# Tuning a nanobody against a CAP-Gly domain-containing protein

The target is a CAP-Gly domain-containing protein from Micromonosporaceae.

Target sequence: MDRDDADRYPYRDRDLERVRPSELRVGDLVAHAGPAGSRMYCGDPVTFVAWAGFDPTWNCDTYRVEYRARWGEGYFVNPDRMHVYRVKTASEA

Starting nanobody, numbered sequentially along the chain: QVQLQESGGGLVQAGGSLRLSCTASGRTFSIYNMGWFRQAPGKEREFVATVDWLGGSTDYADSVKGRFTISRDNAKNTVYLQMNSLKPEDTAVYYCAALVFGYYGGSQPLQYWGQGTQVTVSS

A model of the two together, with the target as the first chain:
């Protein structure tokens, strides 16, 4: 077992909760997958969330979410119909 | 990058059932949110159903709720659409889609589409 992998991807399925992109708030830890098939996750702090327009193909609003990862800043623009995962807070665990 | 291949389309009578499959090849399937969309002749492509990458959340267009069920099997790199109580207005080309999000380096989310499979519902 590689100790660096456990440090980088400390979260497991039970640590995650489903949210819509529109429900993310700055400071939430949005979950990203570690090594393929490992079911290990990191939590990247959300730095910005905004409405990004309506998508008529998805028939819903979309949201731009920016986050800070270990290796740099990233973002996604996702339809609100697709839930994402955030790391549960201690009061919710 | 991912390649998507749909199967299971065909001709079916109204009231019947059909199960579509979409198999993904390429990099890790488990990082994609998956969806089904459809396009009838002369109409815009429209959302049908989606399932998140962990399989814990689904959503459906109002027109198919209660009749269609999306599911995924990450061990087989496959997403399914079970279509029950089919109606002539369900006739369309059905497309599988994968949405990658959370890409580092400022990349925008990528959306990949299959080639589509025809579903025809006759009365």
């Amino acid at each position: 077992m590689d100790r660096d992998d456990a440090d980088r991807y400390p979260y497991r399925d039970r640590d995650l909760e489903r949210v819509r992109p529109s429900e993310l708030r700055v400071g939430d830890l949005v979950a990203h997958a570690g090594p393929a098939g490992s079911r290990m996750y990191c939590g990247d702090p959300v730095t910005f969330v905004a409405w990004a327009g309506f998508d008529p193909t998805w028939n819903c609003d979309t949201y731009r979410v920016e986050y800070r990862a270990r290796w740099g800043e990233g973002y996604f623009v996702n339809p609100d119909r697709m839930h994402v995962y955030r790391v549960k807070t201690a009061s919710e665990a | 990058q991912v390649q998507l291949q749909e199967s299971g389309g065909g001709l079916v009578q109204a009231g019947g059932s059909l199960r579509l499959s979409c198999t993904a090849s390429g990099r890790t399937f488990s990082i994609y949110n998956m969806g089904w969309f459809r396009q009838a002749p002369g109409k815009e492509r429209e959302f049908v159903a989606t399932v998140d990458w962990l399989g814990g959340s689904t959503d459906y267009a109002d027109s198919v709720k209660g009749r269609f069920t999306i599911s995924r099997d990450n061990a087989k790199n496959t997403v399914y659409l079970q279509m029950n109580s089919l109606k002539p207005e369900d006739t369309a080309v059905y497309y599988c889609a994968a949405l990658v999000f959370g890409y580092y380096g400022g990349s925008q989310p990528l959306q990949y589409w299959g080639q589509g499979t025809q579903v025809t519902v006759s009365s």

All structures and effects described here come from computation, not from experiment.

## Mutant 1

Placed in the starting binder, p.Asp52Ile/p.Phe101Leu leaves predicted binding about where it was. In CDR2, Ile52 trades a hydrogen bond to target Tyr85 for added packing against target Arg18 and His83. In CDR3, residue 101 moves from target Asn78 and Val84 to Phe76. Gains and losses may cancel, and the starting design remains the incumbent.

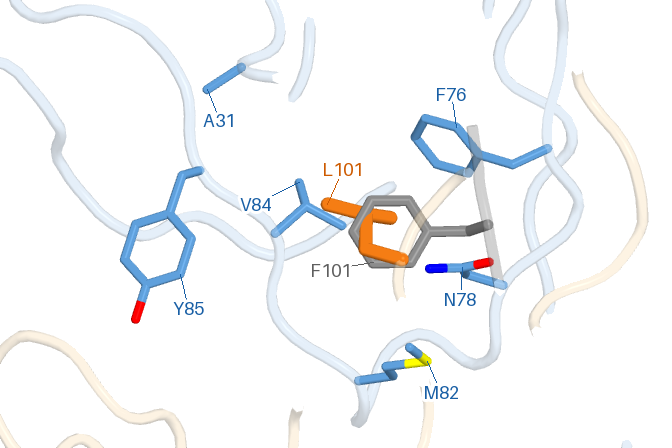
Binder p.Phe101Leu near target Phe76, Asn78 and Val84, with the old side chain gray, the new one orange and target residues blue. Each close-up shows one of several predicted models, with close polar atoms joined by dashes; some don't hold up in repeat predictions, and the text doesn't count them.

## Mutant 2

Swapped into the incumbent, p.Asn33Ser/p.Val100Leu boosts predicted binding. The smaller Ser33 in CDR1 touches target Met82 as asparagine did, and binder residue 100 has no steady partner before or after. The binder's Tyr103 even loses a backbone hydrogen bond to target Tyr67, so the contacts do not explain the gain. Both replacements are carried forward.

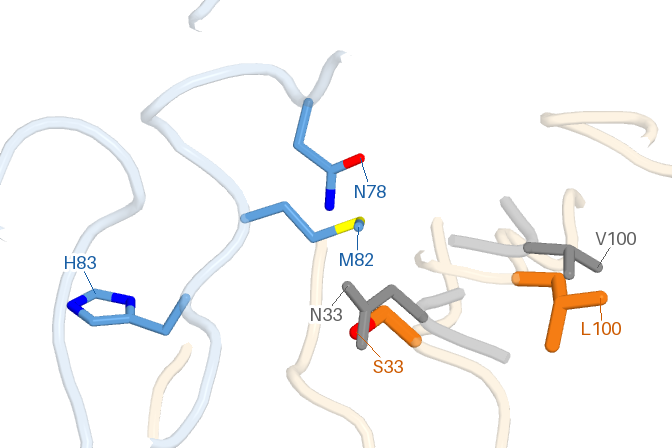
Binder p.Asn33Ser/p.Val100Leu with target Asn78, Met82 and His83.

## Mutant 3

Modelled binding after p.Leu54Pro is worse than the incumbent's. The binder's Leu54 rests against target Tyr85, whereas the proline mutant cannot be placed reliably on the target. Proline restricts the backbone and removes an amide hydrogen, so it may distort CDR2, though there is no trustworthy structure to check. Leu54 stays.

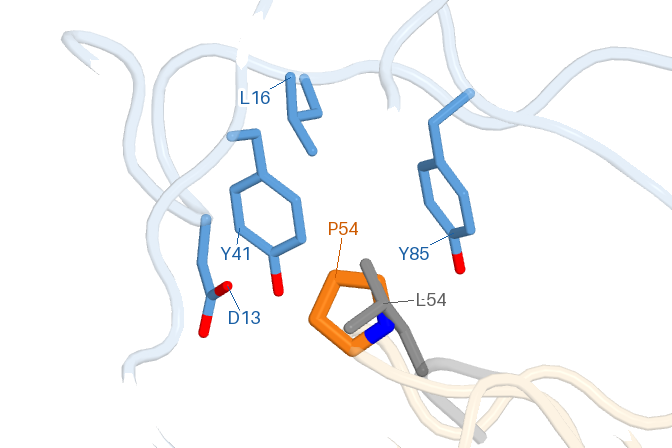
Binder p.Leu54Pro with target Asp13, Leu16, Tyr41 and Tyr85.

## Mutant 4

Introducing p.Thr50Asp/p.Trp53Phe/p.Asp59Trp/p.Gly102Met lowers predicted affinity. The binder shifts, with Asp50 pairing with target Arg18, Phe53 reaching target Arg39, and Met102 making a backbone hydrogen bond to target Ala33. In exchange, it gives up Thr50's contact with target Trp58 and Asp59's salt bridge to target Arg81. Those may be the more valuable interactions, but no single replacement can be blamed, and none is kept.

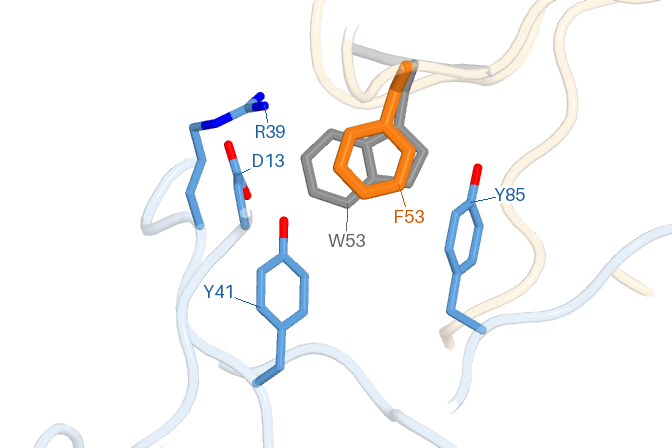
Binder p.Trp53Phe near target Arg39, Tyr41 and Tyr85, with the old binder overlaid on the new pose.

## Mutant 5

The thing to know about p.Leu99Phe is that it strengthens the predicted interaction. Both side chains at this CDR3 position lie against target Trp58 and Met82. Since the partners are unchanged, the likely advantage is fit: a broad aromatic ring offers more surface to an indole and a methionine than leucine does. Phe99 joins the incumbent.

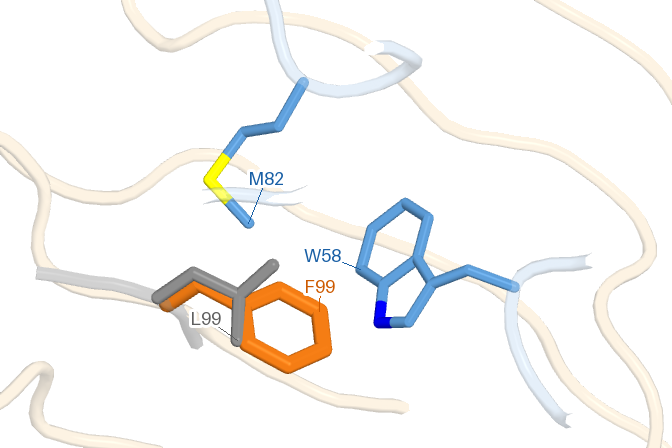
Binder p.Leu99Phe beside target Trp58 and Met82.

## Mutant 6

In the prediction, p.Tyr32Ile/p.Ser33Tyr/p.Phe99Ile/p.Phe101Arg seems to hurt binding. The binder repositions, with Tyr33 hydrogen-bonding to the backbone of target His83, Arg101 meeting target Ala33, and residue 32 still unengaged. Ile99 retains target Trp58 and Met82 but lacks the ring that just helped, one plausible cost among several. The incumbent stands.

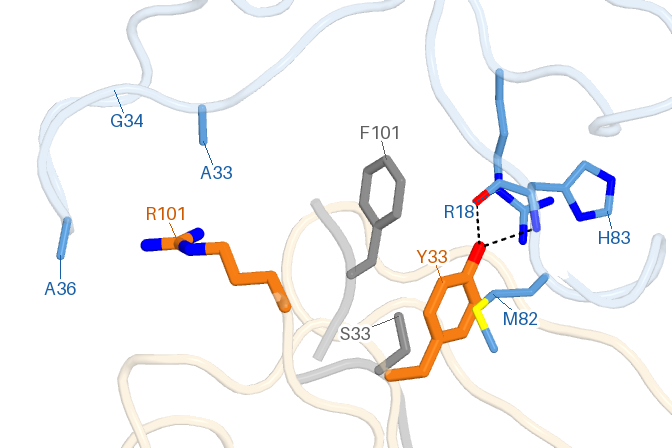
Binder p.Ser33Tyr/p.Phe101Arg near target Ala33, Met82 and His83, with the old binder overlaid on the new pose.

## Mutant 7

Placed in the incumbent, p.Leu54Ser/p.Phe101Arg/p.Tyr104Arg shifts computed binding unfavorably. In an altered pose, binder Arg104 leaves target Trp71 to form salt bridges with Glu66 and Glu73, and binder Arg101 hydrogen-bonds to target Ala31 and His32. Meanwhile CDR2 loosens: Ser54 only grazes target Tyr85, and contacts with target Arg18 are lost. The new polar interactions apparently fail to compensate, and the mutant is dropped.

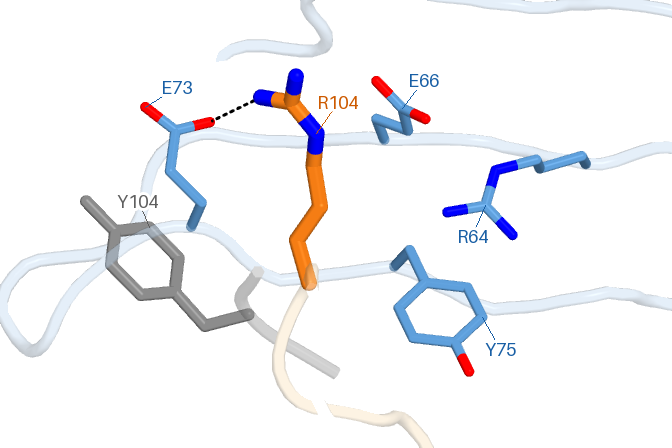
Binder p.Tyr104Arg near target Glu66 and Glu73, with the old binder overlaid on the new pose.

## Mutant 8

Swapping in p.Asp52Glu/p.Phe99Leu/p.Tyr104Arg impairs predicted binding. As the pose moves, the binder's longer Glu52 reaches target Arg18 and His83 while still bonding to Tyr85. However, binder Arg104 abandons target Trp71 and merely brushes Ala33, and Leu99 undoes the binder's earlier gain. Losing both aromatics may outweigh what glutamate adds. Nothing is retained.

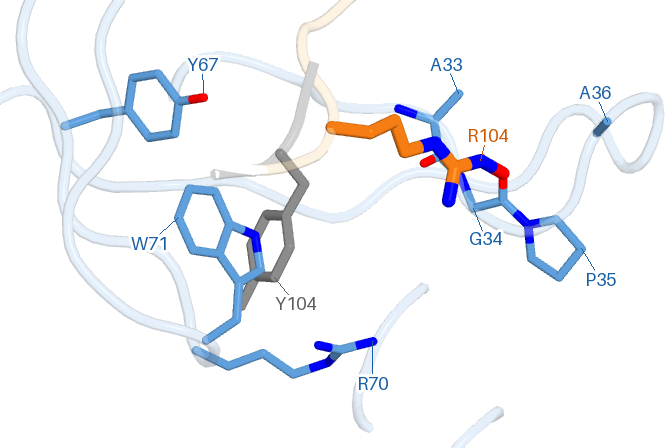
Binder p.Tyr104Arg with target Ala33, Tyr67 and Trp71.

## Mutant 9

Expected binding after p.Ser107Arg is on par with the incumbent's. The binder's Ser107 touches target Tyr75 and makes a backbone hydrogen bond to it, while arginine hardly reaches that residue. The loss costs little, suggesting that this contact bears little load in the present pose. Ser107 stays.

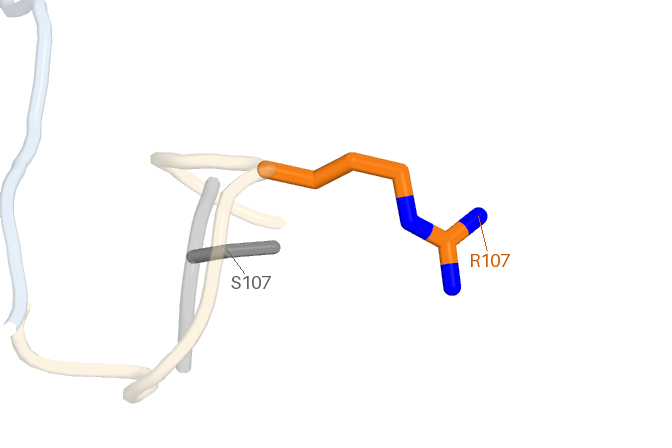
Binder p.Ser107Arg, with the old binder overlaid on the new pose and no target residue near enough to draw.

## Mutant 10

Introducing p.Phe99Val/p.Gly105Trp lowers modelled affinity. Binder Val99 still meets target Trp58 and Met82, presumably covering less of them. Trp105, for all its bulk, only skims target Trp71, and binder Ser107 loses its packing against target Tyr75. The smaller residue 99 is a reasonable suspect, though not isolated here. Both replacements are dropped.

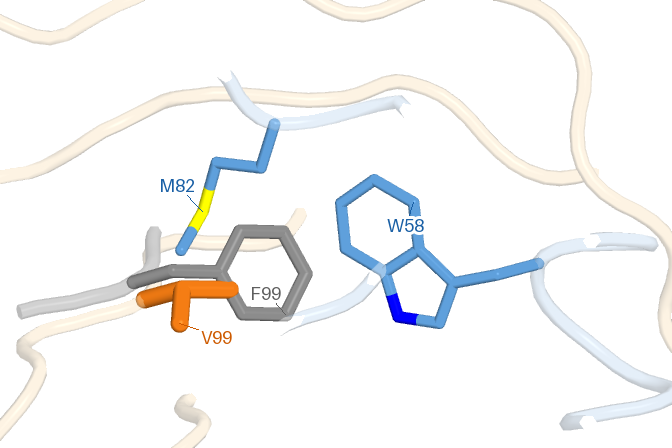
Binder p.Phe99Val beside target Trp58 and Met82.

## Mutant 11

On its own, p.Phe99Asn weakens the predicted interaction. The target neighbors are again Trp58 and Met82, but they now face a small polar amide, which probably sheds water for little return. Together with the leucine comparison, this argues for a large nonpolar ring at binder position 99, and phenylalanine stays.

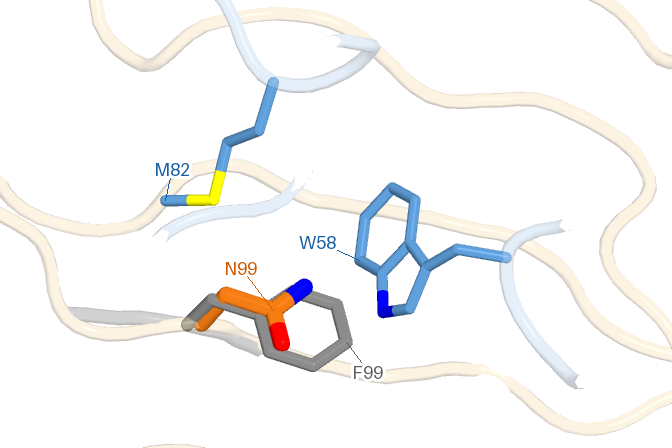
Binder p.Phe99Asn beside target Trp58 and Met82.

## Mutant 12

As modelled, p.Leu54Ile/p.Phe99Leu/p.Phe101Arg seems to hurt binding. Binder Ile54 adds a contact with target Tyr41, and Arg101 settles against target Asn78 and Met82, while binder Gly56 loses its backbone hydrogen bond to target Arg18. The return to Leu99 could explain the decline, so the other replacements are hard to judge. The incumbent holds.

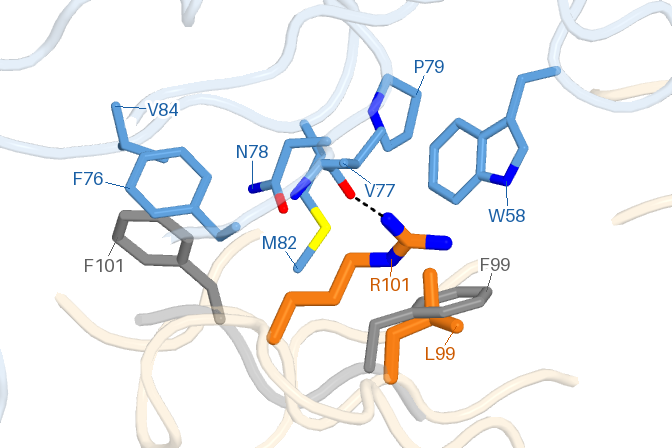
Binder p.Phe99Leu/p.Phe101Arg with target Trp58, Asn78 and Met82.

## Mutant 13

Placed in the incumbent, p.Ser30Tyr/p.Ser33Glu/p.Thr50Ser/p.Phe99Ile moves predicted binding unfavorably. The binder resettles, with Tyr30 hydrogen-bonding to the target backbone at Gly34 and Ala36, and Glu33 leaving target Met82 for Arg18. Binder Ser50 lets go of target Trp58, and position 99 loses its ring. A poorer hold on the target's Trp58 and Met82 may outweigh the CDR1 gains, and the set is discarded.

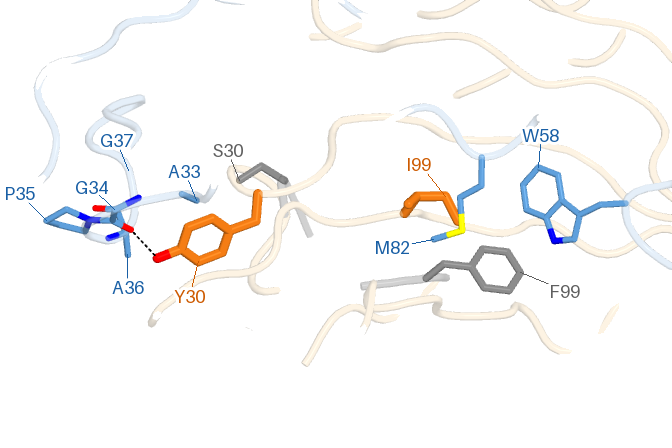
Binder p.Ser30Tyr/p.Phe99Ile with target Gly34, Ala36, Trp58 and Met82.

## Mutant 14

Swapped into the incumbent, p.Phe101Val does not appreciably alter computed binding. The binder's Phe101 makes only glancing contact with target Phe76, Asn78, Met82 and Val84, and valine is similarly loose near target His32 and Val84. A ring so lightly engaged appears dispensable in this pose, but with no gain the incumbent keeps it.

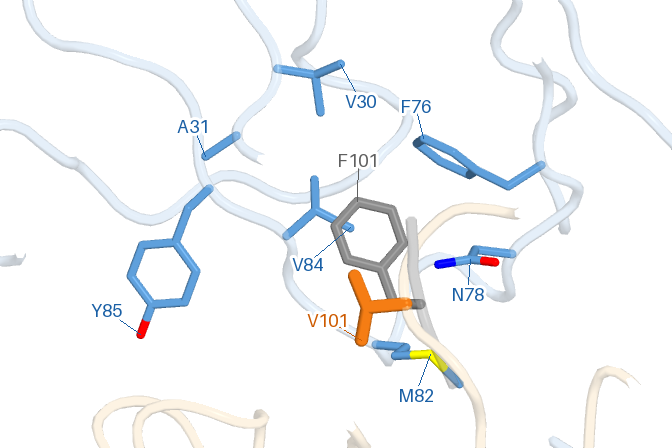
Binder p.Phe101Val with target Phe76, Asn78, Met82 and Val84.

## Mutant 15

Predicted binding after p.Phe101Tyr/p.Gln108Glu/p.Pro109Ser is better than the incumbent's. Binder Tyr101 now sits against target Ala33 and Glu108 against target Trp71, where their predecessors had only marginal contacts; Ser109 has no steady partner. Elsewhere, binder Asp52 gains a salt bridge to target Arg18 and Leu54 reaches target Asp13 and Leu16, although binder Phe99 leaves target Trp58. The benefit may be spread across both loops. All three replacements are carried forward.

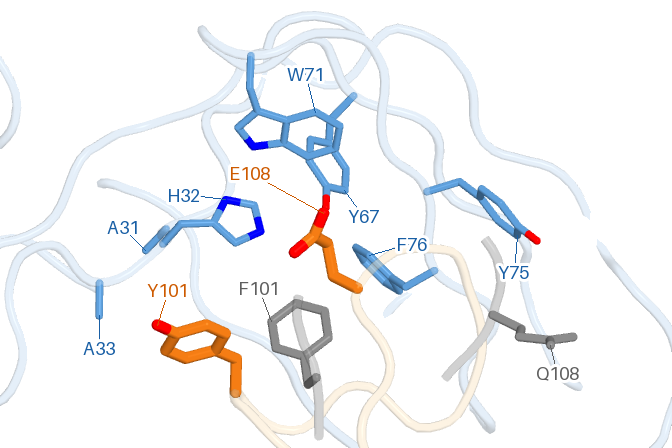
Binder p.Phe101Tyr/p.Gln108Glu with target Ala33, Trp71 and Tyr75.

## Mutant 16

Introducing p.Ser33Asn/p.Tyr101Phe/p.Glu108Gln/p.Gln111Tyr lowers expected affinity. In a shifted pose, binder Asn33 and Phe101 both lean on target Met82, Gln108 loses target Trp71, and Tyr111 scarcely reaches target Trp58. The recent contacts of binder Asp52 with target Arg18 and Leu54 with target Asp13 also disappear, which may account for the decline. The incumbent is unchanged.

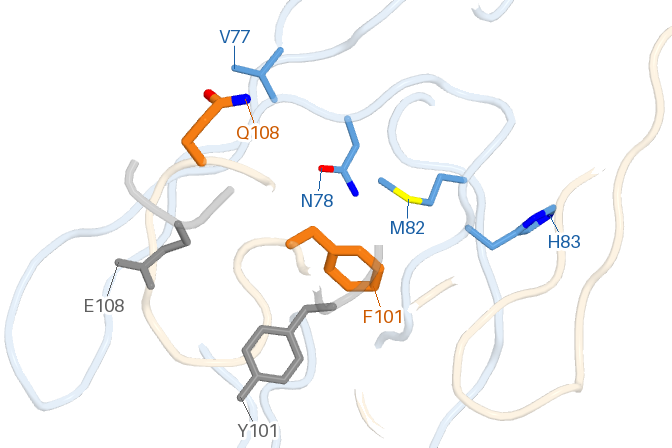
Binder p.Tyr101Phe/p.Glu108Gln near target Asn78 and Met82, with the old binder overlaid on the new pose.

## Mutant 17

The thing to know about p.Ser57Asp/p.Tyr101Phe/p.Ser109Asn/p.Gln111Val is that it greatly strengthens the predicted interaction. Binder Asp57 adds a salt bridge where serine simply touched target Arg18, joining binder Asp52 around that positive charge. Phe101 lies against target His32 as well as Ala33, and the binder's unchanged Tyr104 gains a hydrogen bond to target Trp58.

Binder Asn109 and Val111 have no steady target contact, though they could influence the shape of CDR3. The charge pairing is an attractive explanation, but it is not tested alone. All four replacements enter the incumbent.

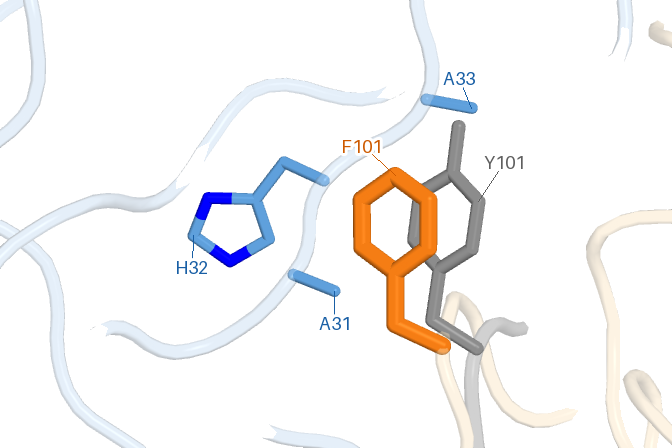
Binder p.Tyr101Phe with target Ala31, His32 and Ala33.

## Mutant 18

In the prediction, p.Asp57Met/p.Tyr104Gln/p.Gly105Ser/p.Ser107Val seems to hurt binding severely. Binder Met57 still touches target Arg18 but cannot pair with its charge. Tyr104 had nestled among target Trp58, Asn78, Pro79 and Met82, and glutamine holds none of them. The pose shifts, and binder Ser105 loses glycine's backbone hydrogen bond to target Val77, while Val107 stays on target Tyr75. Weakening CDR2 and CDR3 together probably explains the large drop, and the mutant is rejected.

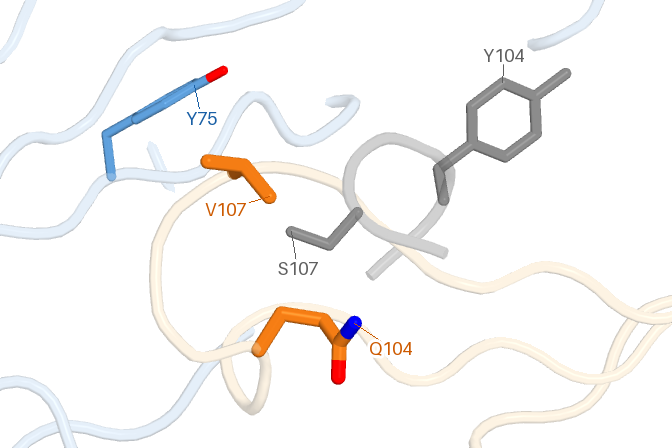
Binder p.Tyr104Gln/p.Ser107Val near target Tyr75, with the old binder overlaid on the new pose.

## Mutant 19

Placed in the incumbent, p.Asp52Ser/p.Phe101Trp/p.Tyr104Gly/p.Gly106Arg shifts predicted binding sharply for the worse. Binder Ser52 keeps the hydrogen bond to target Tyr85 but forfeits the salt bridge to Arg18. In the changed pose, binder Trp101 takes over target Asn78, Pro79 and Met82, which Tyr104 had covered, while binder Gly104 and Arg106 make only faint contacts. Again a large loss accompanies removal of an aspartate and that tyrosine, so their shares cannot be separated. The incumbent stays.

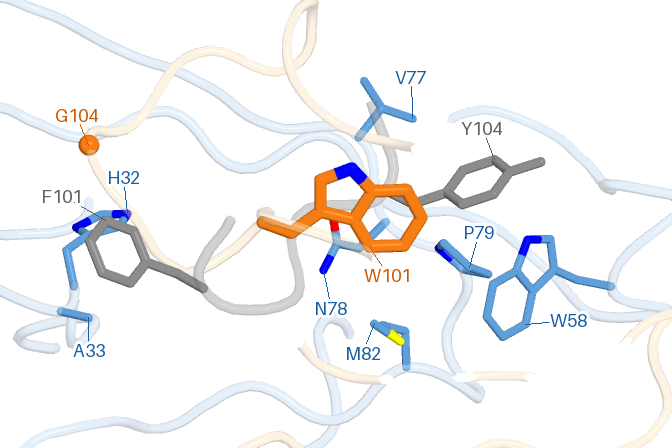
Binder p.Phe101Trp/p.Tyr104Gly with target Trp58, Asn78, Pro79 and Met82.

## The final design

Mutant 17 is the overall best, with far better predicted binding than the start. Its net replacements are p.Asn33Ser/p.Ser57Asp/p.Leu99Phe/p.Val100Leu/p.Gln108Glu/p.Pro109Asn/p.Gln111Val, and its interface is modelled with confidence.

Final sequence: QVQLQESGGGLVQAGGSLRLSCTASGRTFSIYSMGWFRQAPGKEREFVATVDWLGGDTDYADSVKGRFTISRDNAKNTVYLQMNSLKPEDTAVYYCAAFLFGYYGGSENLVYWGQGTQVTVSS

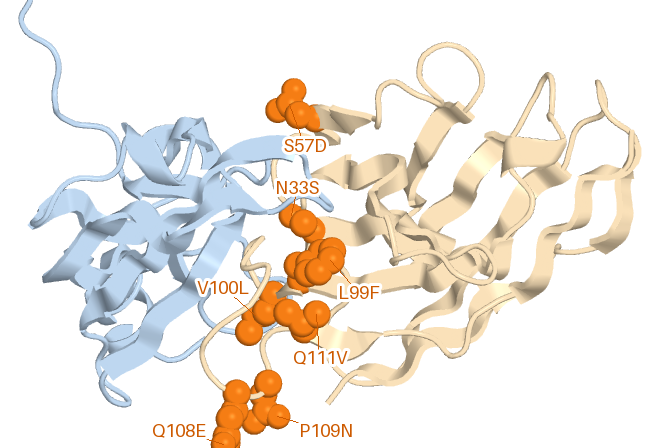
The final complex, with the target pale blue, the binder pale orange and side chains that differ from the start as orange spheres.

## What this target wants

The predictions favor an acidic CDR2, with binder Asp52 and Asp57 facing target Arg18, and Asp59 facing target Arg81. Beside them, the binder's hydrophobic Trp53 and Leu54 cover target Tyr85, while its Phe37, Phe47 and Thr50 gather around target Trp58.

In CDR3 they favor aromatics. Phe99, against target Met82, has the cleanest support, beating both leucine and asparagine in single replacements. Binder Tyr103 lies on target His32, Phe76 and Val84, and binder Tyr104 spans target Trp58, Asn78, Pro79 and Met82. The small Gly105 and Ser107 bond to the target backbone at Val77 and Tyr75. Binder position 101 appears more tolerant, at least in the earlier pose.

The predictions disfavor proline at binder position 54, smaller or polar side chains at 99, and combinations that remove Tyr104 along with Asp52 or Asp57. Extra salt bridges alone are no guarantee: several mutants gain them while giving up nonpolar packing, and are predicted to bind worse.